The chemical problem at this site on a Burkholderiales phage tail assembly protein is that a binder has to satisfy several kinds of surface at once: a strand edge with backbone groups available for hydrogen bonding, and helices where hydrophobic side chains lie among charged ones. All structures and binding effects described here are inferred by computation, and none has been observed experimentally.

Target sequence: MAIKKGNAPKTIPAKLTIKGQGETNALNLTYRNLKSTEFKDFVESLQGKKDPFYPSVAVHIVAEWDTDYSLSIEGMQELEDERPGTLRAIIEGFHKSRQFALEKN

Starting 76-residue minibinder: NEVEVDLDNPVFPRLDRKVDGYLARLKRDVRRALEELARTGDEALARRKIRAAVDRFVDDTTASFSEAIAELARQQ

The binder's N-terminal strand pairs with target K15, T17 and K19, while its two helices lie against the target's helices. Each candidate is made from, and compared with, the incumbent, meaning the best design so far.

V3→L, in the binder's strand, is predicted to leave binding about the same. Leucine keeps valine's backbone hydrogen bonds to target K15 and T17 and its packing against L16 and K96, and also reaches G93. Backbone pairing is available to either residue, which may explain the tolerance. The starting design remains the incumbent.

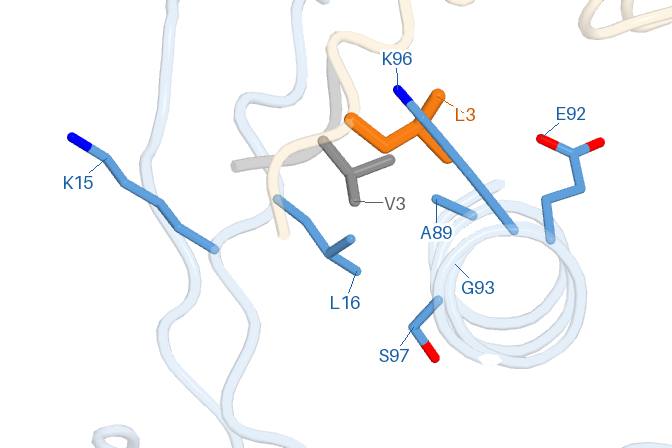
V3→L beside target K15, L16, G93 and K96, with the old side chain gray, the new one orange and target residues blue. Here and below, any dashes link polar atoms that lie close in one sampled model; the description keeps to bonds found in a majority of the models.

Together, N1→I and E4→W make no appreciable difference to predicted binding. Both are strand positions. Isoleucine gives up a hydrogen bond to target S97 but packs against I12, A14 and S97 and extends the backbone pairing to P13. Tryptophan touches target T17 as well as K19. The added contact brings no net benefit, and the pair is set aside.

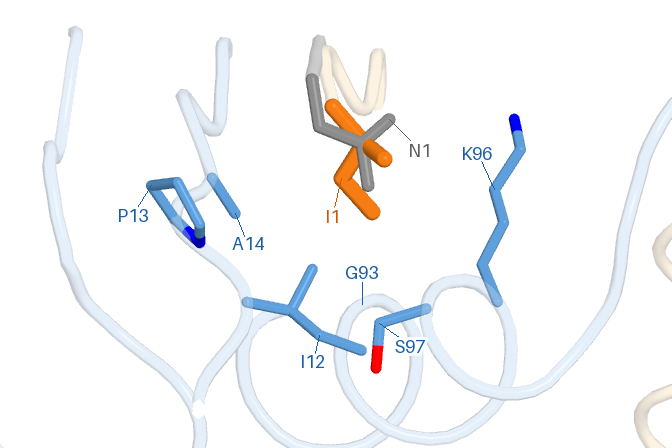
N1→I with target I12, P13, A14 and S97.

F57→L, in the binder's second helix, is predicted to weaken binding sharply. The phenylalanine rests against target V43 and F53, whereas leucine only grazes V43. Leucine is hydrophobic too, so this patch probably calls for the reach and flat face of a ring. F57 stays.

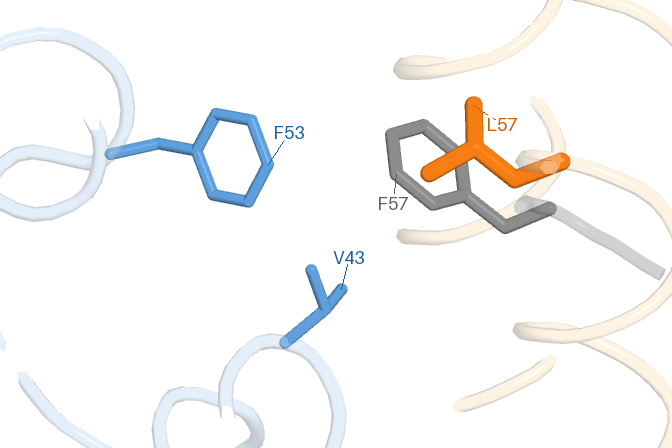
F57→L with target V43 and F53.

Combining F57→Y with F65→A in that helix is predicted to impair binding. Tyrosine preserves the contacts with target V43 and F53, but alanine loses most of F65's packing against target I91, E92 and H95. Binder F12 also loses contact with target E92. The missing ring at 65 is a plausible cause, though the new hydroxyl at 57 could contribute. Neither mutation is kept.

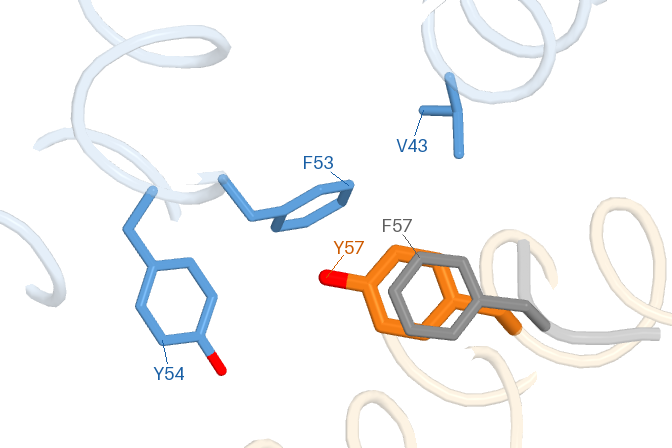
F57→Y with target V43, F53 and Y54.

Predicted binding holds steady with L72→D, late in the second helix. The leucine hardly reaches target E92, while aspartate forms a salt bridge with target K96. Elsewhere, binder D20 loses its bridge to target R88, so gain and loss may cancel. The incumbent is unchanged.

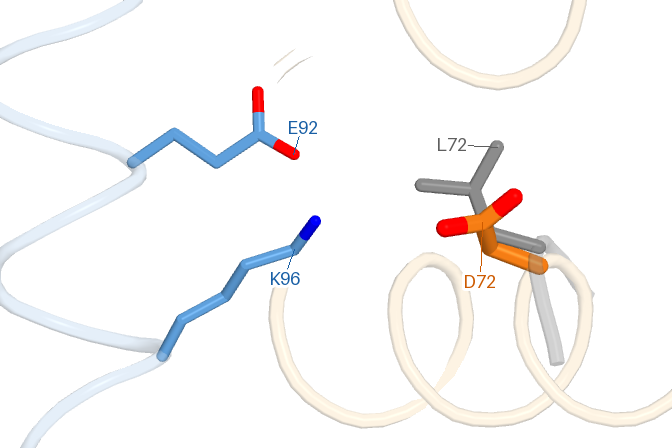
L72→D with target E92 and K96.

The first-helix pair D29→E and V30→T is predicted to strengthen binding. Position 29 has no lasting target contact in either form. Threonine retains valine's packing against target Q47 and adds a hydrogen bond to it, and binder I50 now packs there too. A hydroxyl on a valine-shaped side chain suits a neighboring amide, but neither mutation is tested alone, so the credit belongs to the pair. This candidate becomes the incumbent.

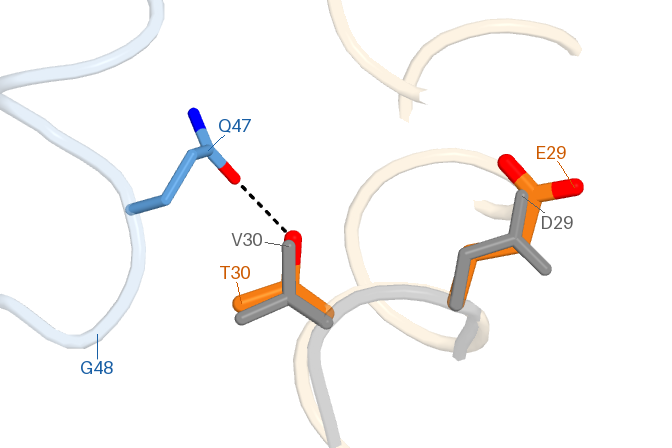
V30→T and D29→E with target Q47 and G48.

F12→R, early in the first helix, has little effect on predicted binding. Packing against target E92 gives way to a salt bridge with it, while several contacts in and near the binder's strand shift. The glutamate appears to accept either a ring or an opposite charge, and F12 is retained.

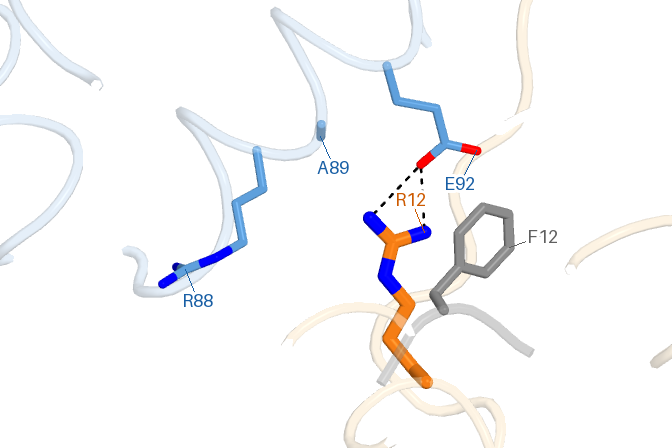
F12→R with target R88, A89 and E92.

With R51→N in the second helix, binding is predicted to weaken. The incumbent's arginine packs against target K40 and E44 and forms salt bridges with D41 and E44. Asparagine manages only a hydrogen bond to E44. Being shorter and neutral, it is presumably a poorer match for this acidic patch, and R51 stays.

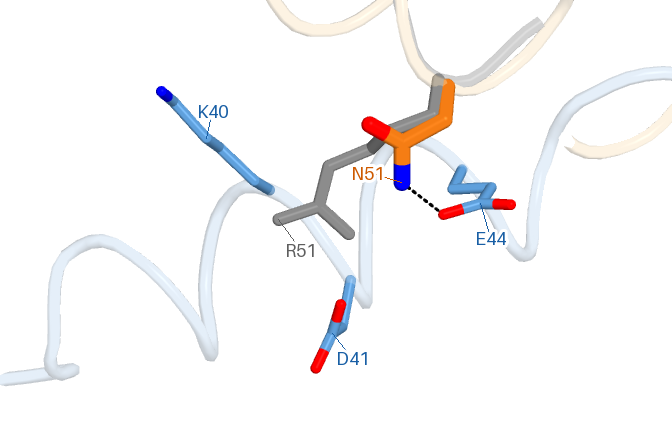
R51→N with target K40, D41 and E44.

F57→A is predicted to impair binding and is discarded. Alanine makes no sustained contact with the target, giving up both V43 and F53, which again suggests that the ring matters. The contacts do not explain why the penalty is milder than leucine's, although the two are compared with different incumbents.

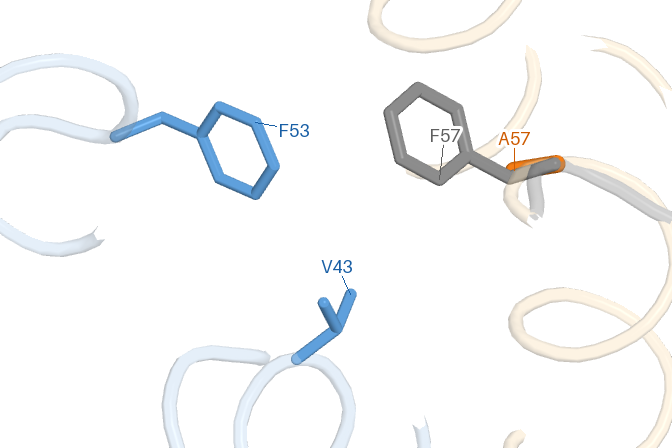
F57→A with target V43 and F53.

Reversing a first-helix charge with D20→R is predicted to leave binding roughly unchanged. Aspartate hydrogen-bonds to target Y54 and pairs with R88, while arginine merely brushes Y54. Binder L23 loses its Y54 contact as well. The aspartate's polar links therefore look dispensable, though the incumbent keeps D20.

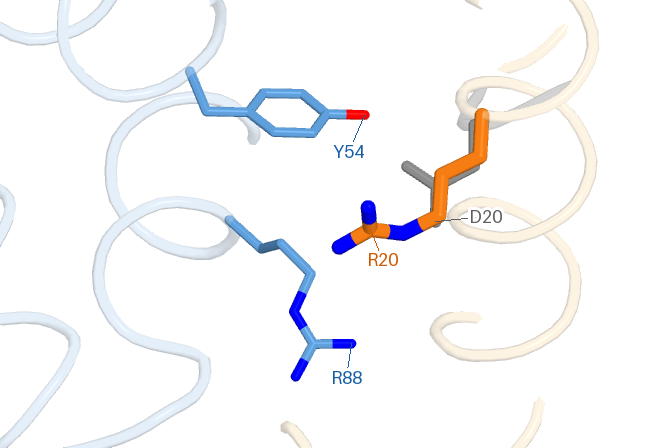
D20→R with target Y54 and R88.

At the same position, D20→I is predicted to weaken binding. Isoleucine has no persistent target contact, and binder L23 again loses target Y54. Arginine gives up much the same interactions without penalty, so those losses alone cannot account for the result. Perhaps this position prefers a polar residue, or the helix dislikes isoleucine's β-branch. The mutation is dropped.

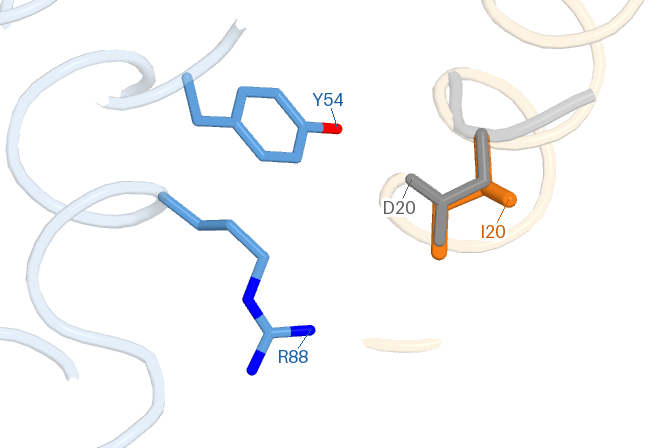
D20→I with target Y54 and R88.

L23→M, a turn further along the helix, is predicted to impair binding severely. Methionine packs against target F53 and Y54 just as leucine does, and the only loss is a hydrogen bond from binder D8 to the target's Q21 backbone. These contacts offer little explanation, though leucine's branched, less flexible shape may fit the aromatic pair better. L23 remains.

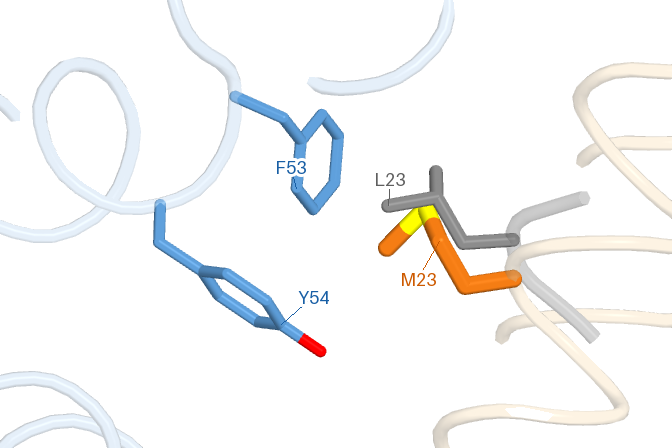
L23→M with target F53 and Y54.

In the loop after the binder's strand, D8→G is predicted to improve binding. It removes that same hydrogen bond to target Q21, and glycine makes no stable contact in its place. The benefit is thus not evident from the interface, but glycine may let the loop adopt a less strained conformation. G8 joins the incumbent.

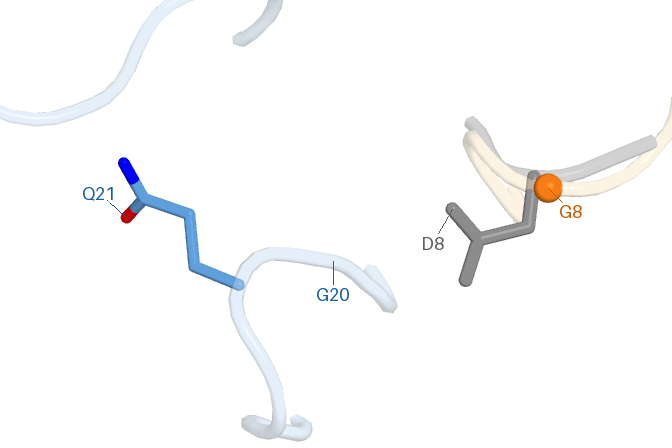
D8→G with target G20 and Q21.

D16→W, in the first helix, is predicted to strengthen binding. The aspartate forms a salt bridge with target R88 but also sits near the like charge of E92. Tryptophan packs against target Y54, R88, I91 and E92 and hydrogen-bonds to E92, although binder V19 loses contact with Y54. The indole probably helps by covering more surface and replacing repulsion with a hydrogen-bond donor. W16 is carried forward.

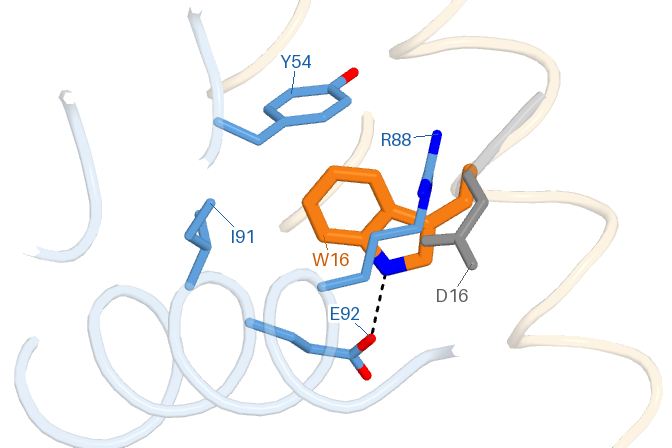
D16→W with target Y54, R88, I91 and E92.

Following this with W16→Y is predicted to weaken binding greatly. Tyrosine packs against target R88 and hydrogen-bonds to its backbone, but loses Y54, I91 and E92. Binder L15 also comes away from target E92. Aromatic character alone seems insufficient, with the indole's breadth and NH placement likely making the difference. The incumbent keeps W16.

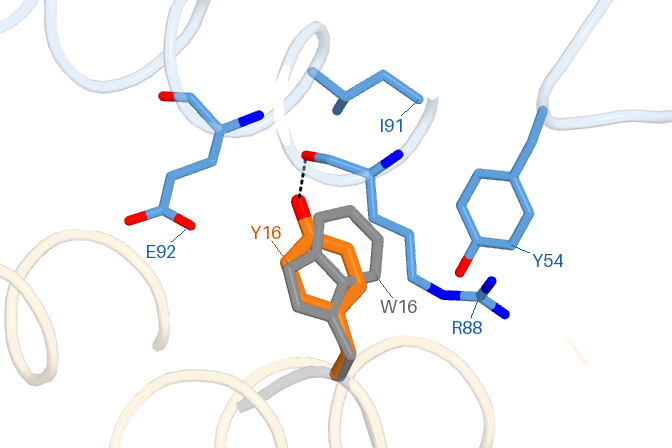
W16→Y with target Y54, R88, I91 and E92.

S66→G, in the second helix, leaves predicted binding essentially where it is. Serine's hydrogen bond to target Q99 disappears, and glycine scarcely contacts that residue. The bond apparently contributes little, perhaps because water can replace it. The mutation is not adopted.

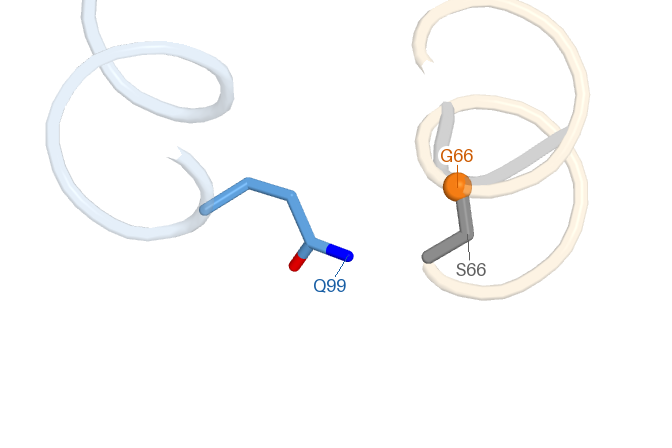
S66→G with target Q99.

The best design overall carries D8→G, D16→W, D29→E and V30→T. It is predicted to bind much more strongly than the starting design, and its interface is modelled with confidence.

Final sequence: NEVEVDLGNPVFPRLWRKVDGYLARLKRETRRALEELARTGDEALARRKIRAAVDRFVDDTTASFSEAIAELARQQ

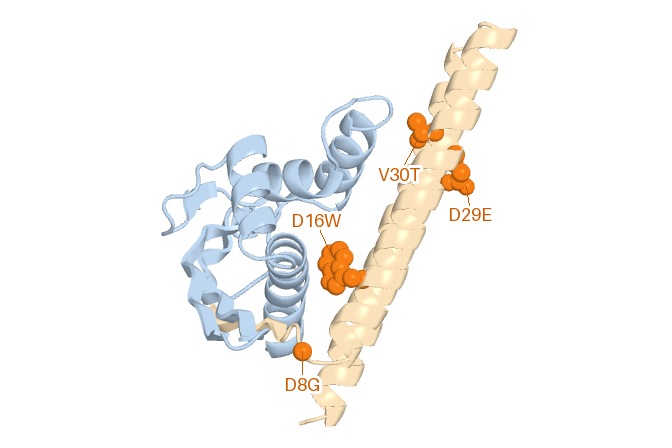
The whole final complex, with the target pale blue, the binder pale orange and side chains that differ from the start as orange spheres.

For this target, the predictions favor a binder that keeps its strand paired with target K15, T17 and K19 and presents well-fitted hydrophobic side chains from its helices. That means tryptophan at binder position 16 across target Y54, R88, I91 and E92, leucine at 23 against target F53 and Y54, and phenylalanine at 57 against target V43 and F53. Binder F65 is probably worth keeping too, though its role is not isolated.

Around those anchors, the predictions favor arginine at binder position 51 facing target D41 and E44, a polar residue at 20, glycine at 8, and E29 together with T30, whose hydroxyl meets target Q47. Binder positions 3, 12, 66 and 72 tolerate the substitutions tried. The changes to avoid are shrinking the ring at 16, removing it at 57, or introducing methionine at 23, isoleucine at 20 or asparagine at 51. Even a conservative-looking swap at an anchor can be predicted to cost far more than a lost hydrogen bond elsewhere.